# Shaping a minibinder for a Frankia universal stress protein

The target is a universal stress protein from an unclassified Frankia, or possibly one domain of it.

Target sequence: MSMTGASAVPPDSRGGWPRHLLVATDFSGGAAQVGVALAPRDARRILVHSTVVIGENLMRMSGVEEDAIALLRSVQLEQARARIEGIADALDPAPHEVVVESGRPEVRVPELARRRADLVVVGTHGMSGVRQAVLGSVAQQVLRRAPCDVLVVRGRGLPGPVTSSG

Starting binder, 70 residues: EIIIYFAHKSDDVEELIDKFLKILKKLKGKDVKVILYYKGHPDPITLDFKFKNEEEREEKIKELKEKLKK

Structure prediction before any mutation:
Amino acid sequence: MSMTGASAVPPDSRGGWPRHLLVATDFSGGAAQVGVALAPRDARRILVHSTVVIGENLMRMSGVEEDAIALLRSVQLEQARARIEGIADALDPAPHEVVVESGRPEVRVPELARRRADLVVVGTHGMSGVRQAVLGSVAQQVLRRAPCDVLVVRGRGLPGPVTSSG
Amino acid sequence: EIIIYFAHKSDDVEELIDKFLKILKKLKGKDVKVILYYKGHPDPITLDFKFKNEEEREEKIKELKEKLKK
């Protein structure tokens, strides 16, 4: 797959979908195991976490220098990466790549999918986790904005990360 | 119970059905409720698949295919 320019992932064929899976997760990892199991074992899998850095906008509005803001962002992203990599280590099949970045997930996930995915999987707990019948706003926006098919998974009692060899 | 929201981004019904079946196969043996968003249909479609009623699965898929083709 070419990552130069803004080319879309090619249309799926009946024998080859999904081939480029993007699984968006939060620190709970709730839907991550179901997500990675949805594709054939030889499909490429990216586990992504995108989050808004706590306090960044308030600091900027209060006149805090960008160097200090950038340091806070790097610390928070490093902490997030460690937690997400822990989740990835427990998944089967393991993802080929882990992406941890700052930004609103409803913007960043569709942008990454445009270049790298033919299926996006999102867990409702990873996006909002409100009431059982309510789809969170981030998941709704991903459903609307992604350029490829989207699956939002919600449920109790999903298999643990190490039992995906079905 | 697993609840799935599936959004299909084209109006190709055969592609939708093929993809949907692939997803359901990975969730075999579980009670699954699906809310389907299909570009060619104005409202989401709700389907219930009970583990105890696997024989009804094929009938529901056939009905879905006919409904989507109009």

All structures here were computed, and every change in binding is a prediction rather than a measurement.

## Trial 1: K19A

K19, in the binder's first helix, formed a salt bridge with target D149 and lay against D12 and W17. With K19A, the binder was predicted to bind about as well as before. Alanine kept only the W17 contact, suggesting that the salt bridge added little. The starting design remained the parent, the best design so far and the base for the next swap.

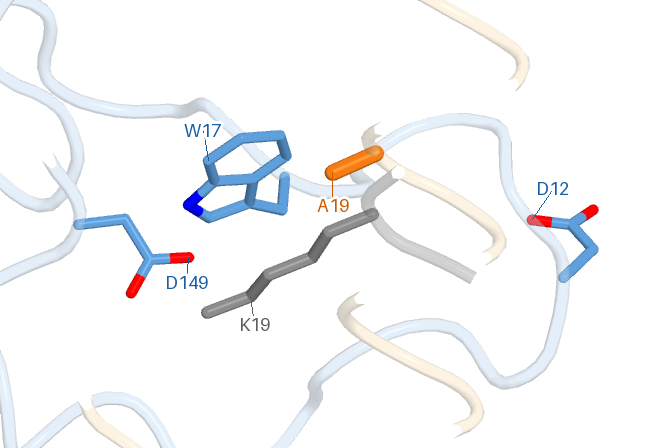
K19A near target D12, W17 and D149, with the old side chain gray, the new one orange and target residues blue. Each close-up shows one of several predicted models, with close polar atoms joined by dashes; a bond that most other predictions lack is treated as absent in the text.

## Trial 2: F6Q/A7Q

In the binder's first strand, F6 rested against target D149 and L151, while A7 made a backbone hydrogen bond with V150. When F6Q/A7Q was applied, predicted binding weakened sharply, and the parent stayed.

The binder shifted. Q6 took over the V150 bond and reached L143, Q7 only grazed D149, and the backbone bond to target R154 passed from binder I3 to I2. The strand had apparently slipped by one residue, perhaps because polar glutamine could not replace the ring covering L151.

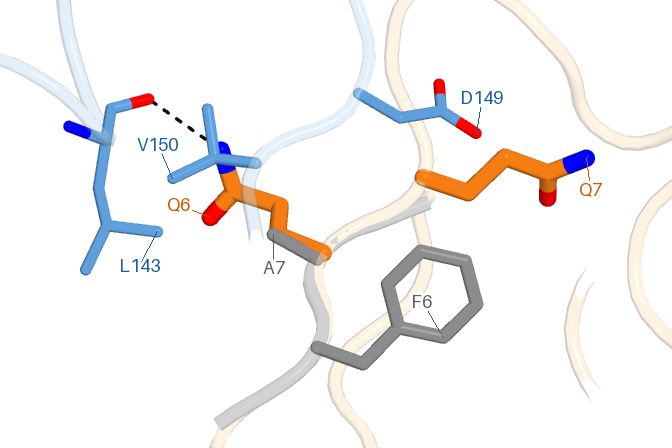
F6Q/A7Q near target L143, D149 and V150, with the old binder laid onto the new pose.

## Trial 3: A7W

Binder A7 held target V150 through its backbone. Relative to the parent, A7W did essentially nothing to predicted binding and was not kept. Tryptophan preserved that bond and added contact with target L143, while binder K22 and L27 met target W17 and L38. There was evidently room for bulk at position 7, but no clear reward.

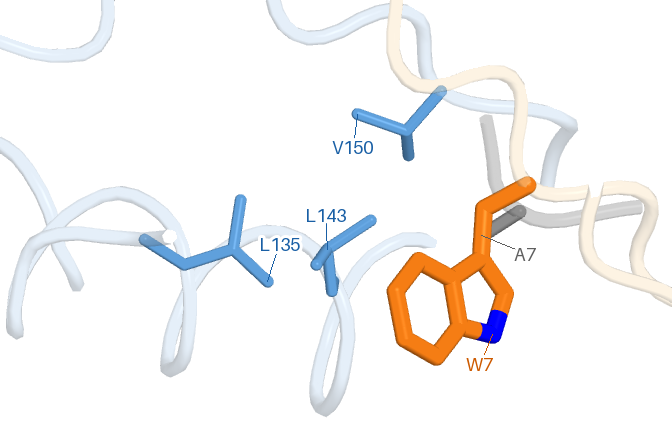
A7W beside target L135, L143 and V150.

## Trial 4: K30V/K50N

Both lysines sat in binder loops, K30 against target P159 and K50 without a lasting partner. Predicted affinity after K30V/K50N stood about level with that of the parent, which was retained. Neither new residue engaged the target, so the P159 contact looked dispensable.

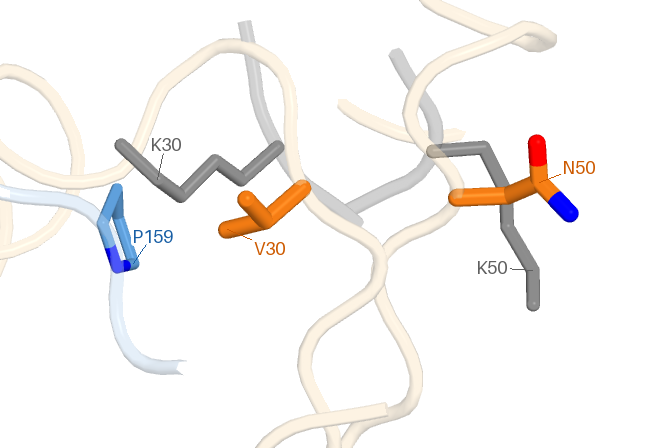
K30V/K50N, shown with target P159.

## Trial 5: I3T/A7E/K65V

Binder I3 touched target R154 and bonded to its backbone, A7 paired with V150, and K65 in the second helix had no regular target contact. The I3T/A7E/K65V variant kept roughly the same predicted affinity and was set aside.

T3 lost the close packing with R154, but both backbone bonds survived. Strands pair through main-chain atoms, which probably explains why these two positions accepted such different side chains.

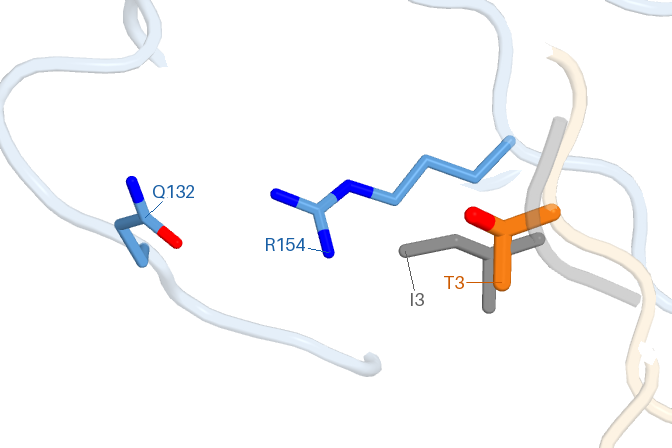
I3T beside target Q132 and R154.

## Trial 6: F6P/A7Q

Binder F6 covered target L151 and D149, next to A7's backbone bond with V150. With F6P/A7Q, the binder was predicted to bind far worse, leaving the parent in place.

No reliable bound arrangement emerged, so new contacts could not be assigned. Proline lacks a backbone NH and fits poorly within a strand. Since position 7 had accepted tryptophan and glutamate, F6P was the likelier cause, although A7Q was never tested alone.

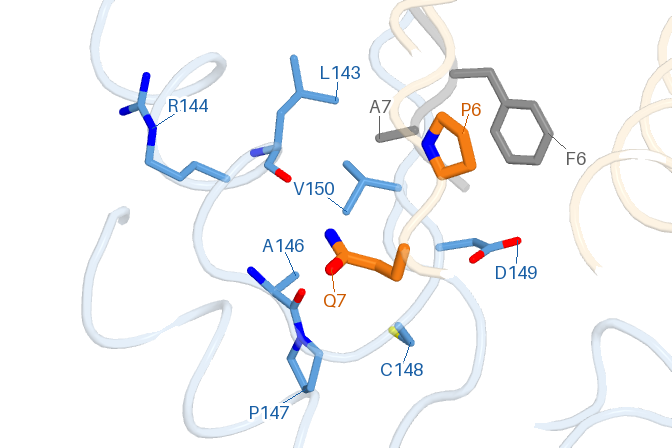
F6P/A7Q laid onto the parent's pose, near target L143, R144 and A146 through V150.

## Trial 7: I4V/K30L

I4, in the binder's first strand, leaned on target L151, and K30 touched P159. When I4V/K30L was applied, modelled binding persisted largely unchanged, and the parent stayed. Valine still reached L151, while L30 let go of P159. A slightly smaller hydrophobic residue seemed sufficient to maintain the contact at position 4.

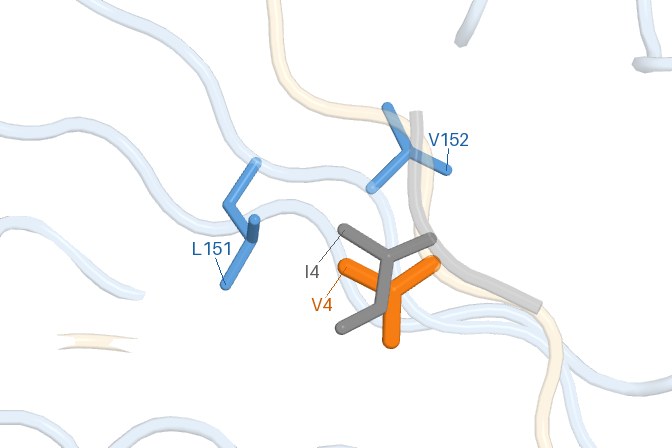
I4V beside target L151 and V152.

## Trial 8: I3W

Binder I3 lay along target R154 and shared a backbone hydrogen bond with it. I3W made essentially no difference to predicted binding and was not adopted. Tryptophan kept both interactions and found no new partner. With threonine also tolerated, the backbone appeared to be what mattered here.

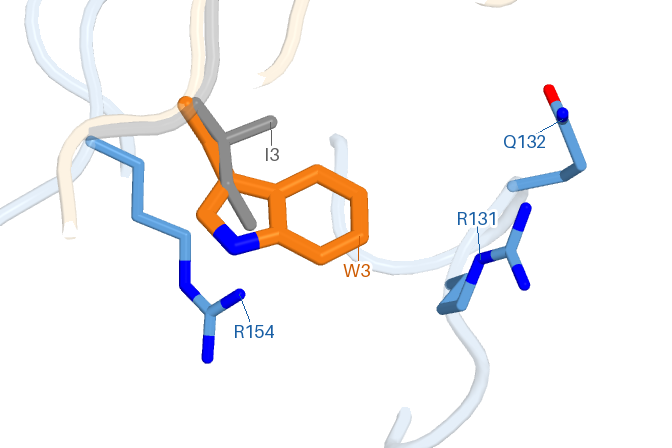
I3W near target R131, Q132 and R154.

## Trial 9: E1D/Y5L

At the binder's N-terminus, E1 only brushed target R154, G155 and R156. Strand residue Y5 contacted L135 and V152 and paired with the V152 backbone. Predicted affinity after E1D/Y5L was about level with the parent's, so neither swap was kept.

D1 gained a salt bridge and a backbone bond with R156, and L5 added L143 to tyrosine's contacts. Leucine seemed to suit this hydrophobic patch, but the contacts did not explain the lack of gain.

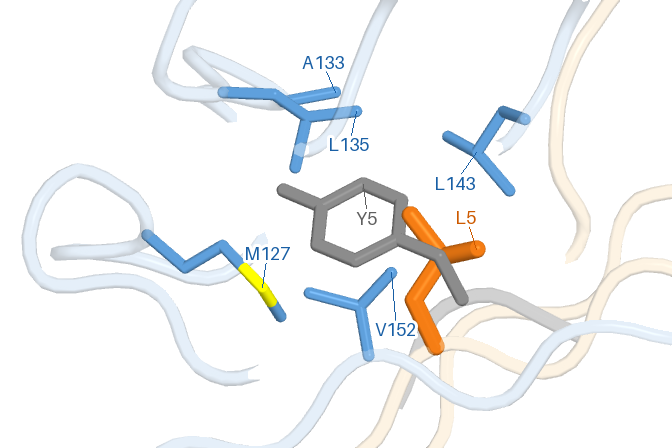
Y5L among target M127, A133, L135, L143 and V152.

## Trial 10: I2V/K9Q/K26R

Binder I2 touched target L158, and K26 in the first helix touched L38. Loop residue K9 hydrogen-bonded to the backbones of target L143, R144 and A146, lay against C148, and bonded to D149 through its own backbone. The I2V/K9Q/K26R variant lost predicted affinity and was dropped.

V2 lost L158, while R26 added A39 and P40. Q9 held C148 and D149 but kept only the L143 bond of the other three. Lysine's positive tip suits the carbonyl oxygens exposed at the end of a helix, making K9Q a plausible cause, though the swaps were not separated.

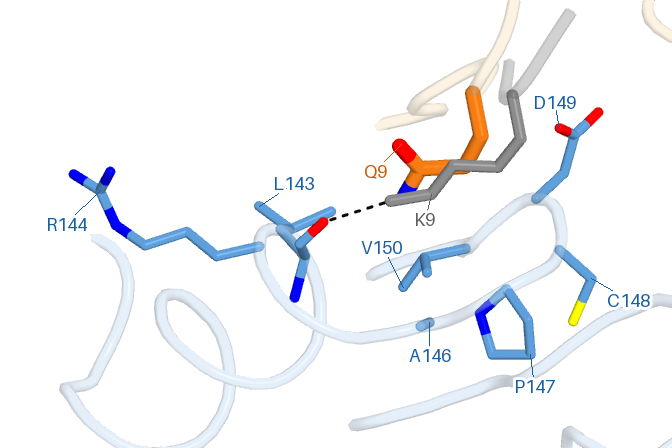
K9Q beside target L143, R144 and A146 through V150.

## Trial 11: D18N

D18, in the binder's first helix, had no persistent contact with the target. With D18N, the binder was expected to bind about as well as before. Asparagine found no partner either, so the charge seemed unimportant in this parent, which was retained.

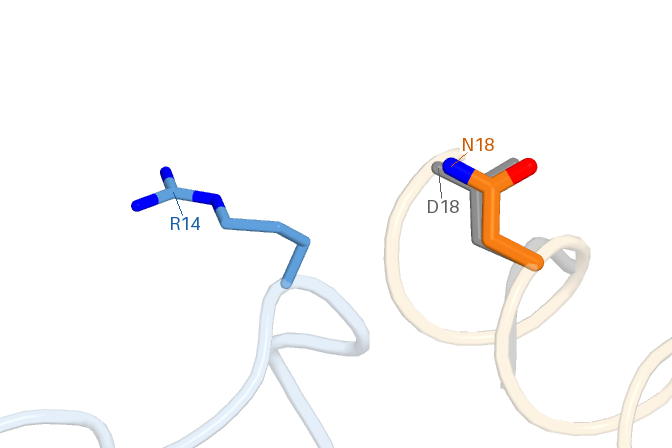
D18N near target R14.

## Trial 12: E14D

E14, a turn earlier in the same binder helix, also lacked a regular target partner. When E14D was applied, predicted binding held steady, and the parent stayed. The shorter acid likewise made no lasting contact, leaving little for the swap to affect.

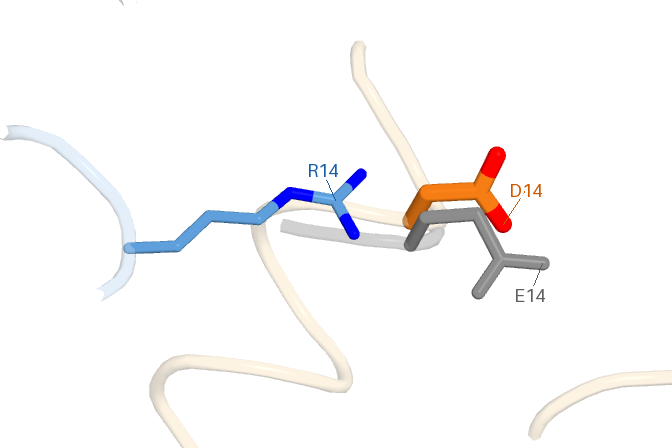
E14D near target R14.

## Trial 13: I4L/K30E

Binder I4 rested on target L151, and K30 on P159. The I4L/K30E variant improved predicted binding and became the new parent.

L4 reached both L151 and V153, while E30 had no stable contact. Leucine branches farther from the backbone than isoleucine or valine, which may have let it span both hydrophobic residues. The charge reversal at position 30 could also have contributed. Binder L27 met target L38 too, but that had happened in several trials without a gain.

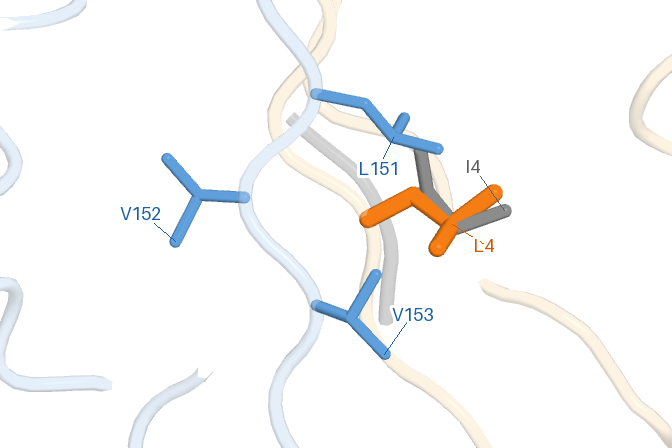
I4L beside target L151, V152 and V153.

## Trial 14: F6I

In the new parent, binder F6 touched target W17, D149 and L151. Predicted affinity after F6I stood below the parent's, so phenylalanine stayed. Isoleucine reached only L151. This single swap suggested that being hydrophobic was not enough: the broad ring probably served to bridge the target strand and W17.

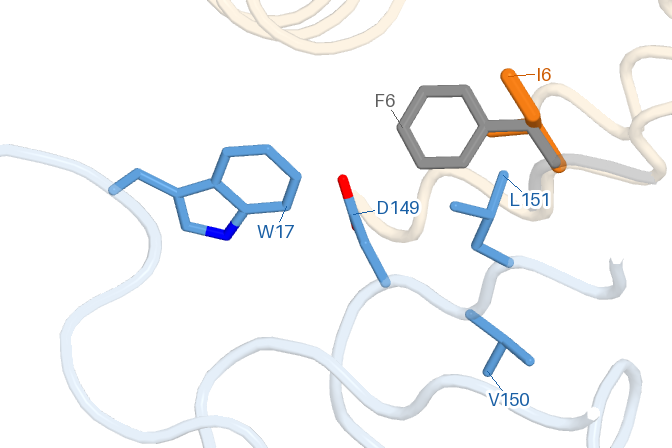
F6I near target W17, D149, V150 and L151.

## Trial 15: L27F

L27, in the binder's first helix, sat against target L38. The L27F variant gained predicted affinity and became the parent. Phenylalanine contacted V34 instead, a turn away on the same target helix. The larger ring probably fitted this hydrophobic surface better, and as the only swap it could take the credit.

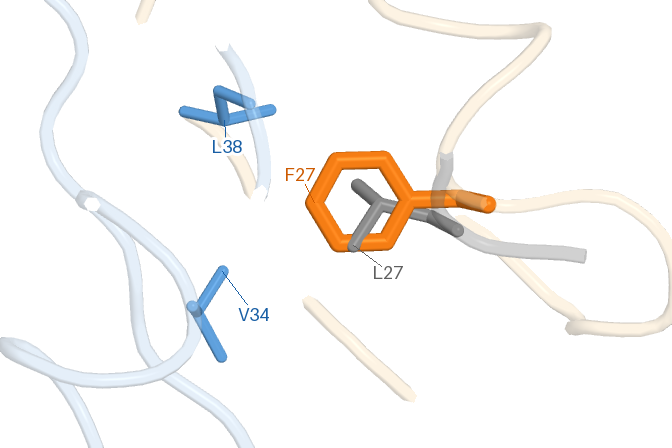
L27F beside target V34 and L38.

## Trial 16: I2M/Y5F

Binder I2 now only skimmed target V153 and R154. Y5 contacted L135, L143, V152 and R154, with a hydrogen bond to R154 and a backbone bond to V152. With I2M/Y5F, the binder was predicted to bind about as well as the parent, which stayed.

M2 reached L158 and P159. F5 held L135 and V152, including the backbone bond, but lost L143 and R154. Either these changes were minor or they offset each other.

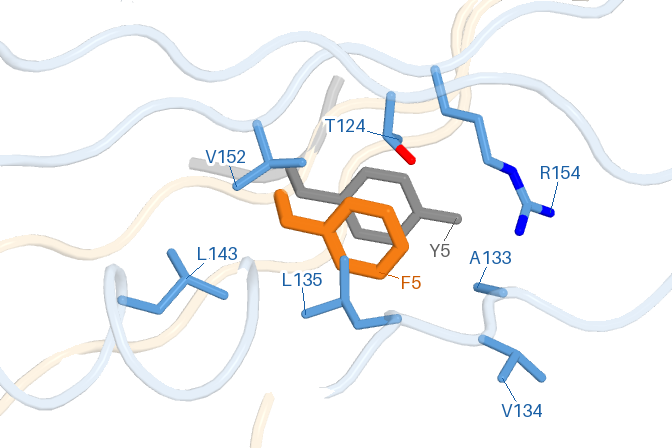
Y5F among target A133, L135, L143, V152 and R154.

## Trial 17: K19S/F20V/K70Q

Binder K19 touched target W17 and formed a salt bridge with D149. Neither its helix neighbor F20 nor the terminal K70 engaged the target consistently. When K19S/F20V/K70Q was applied, predicted binding strengthened, and all three swaps were kept.

S19 retained W17 and hydrogen-bonded to target R14, while V20 and Q70 made no lasting contacts. Binder E15 and D18 also met R14, and A7 touched L143. The helix may have settled closer to the target's R14 loop. Shortening residue 19 to alanine had not helped earlier, so serine's hydroxyl or the accompanying swaps may have mattered.

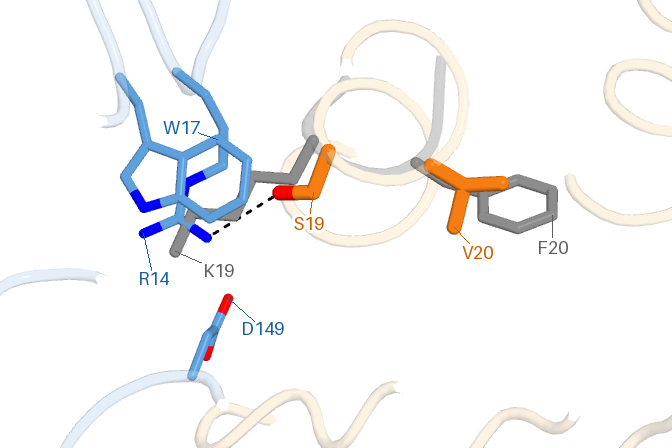
K19S/F20V near target R14, W17 and D149.

## The final design

The best design came from trial 17 and carried I4L/K19S/F20V/L27F/K30E/K70Q. It was predicted to bind far better than the start, with a confidently modelled interface.

Final sequence: EIILYFAHKSDDVEELIDSVLKILKKFKGEDVKVILYYKGHPDPITLDFKFKNEEEREEKIKELKEKLKQ

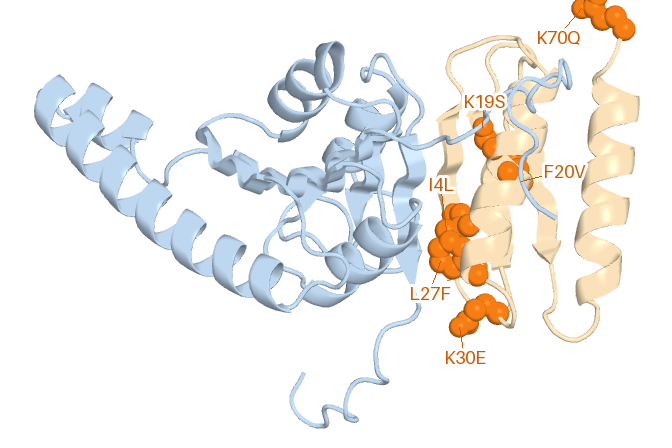
The final complex, with the target pale blue, the binder pale orange and the side chains that differ from the start as orange spheres.

## What this target wants

The predictions favor a binder strand whose positions 3, 5 and 7 pair with the target backbone at R154, V152 and V150. Side chains at 3 and 7 can vary considerably, while 5 accepts tyrosine, leucine or phenylalanine against L135 and V152. Between them, the models favor leucine at 4, spanning L151 and V153, and especially phenylalanine at 6, reaching W17 and L151. Binder H8 hydrogen-bonds to target D149, and lysine appears to suit the backbone carbonyls facing position 9.

On the binder's first helix, the predictions favor phenylalanine at 27, which touches both V34 and L38 in the final model, with I23 covering W17 and L151. Polar residues at 15, 18, 19 and 22 meet the target's D12 to R14 loop, though none was shown to help alone.

The results argue against replacing F6, particularly with proline or a polar residue, and more tentatively against losing K9's charge. Extra contacts from positions 1, 2 and 7 brought no clear predicted gain in the variants tried.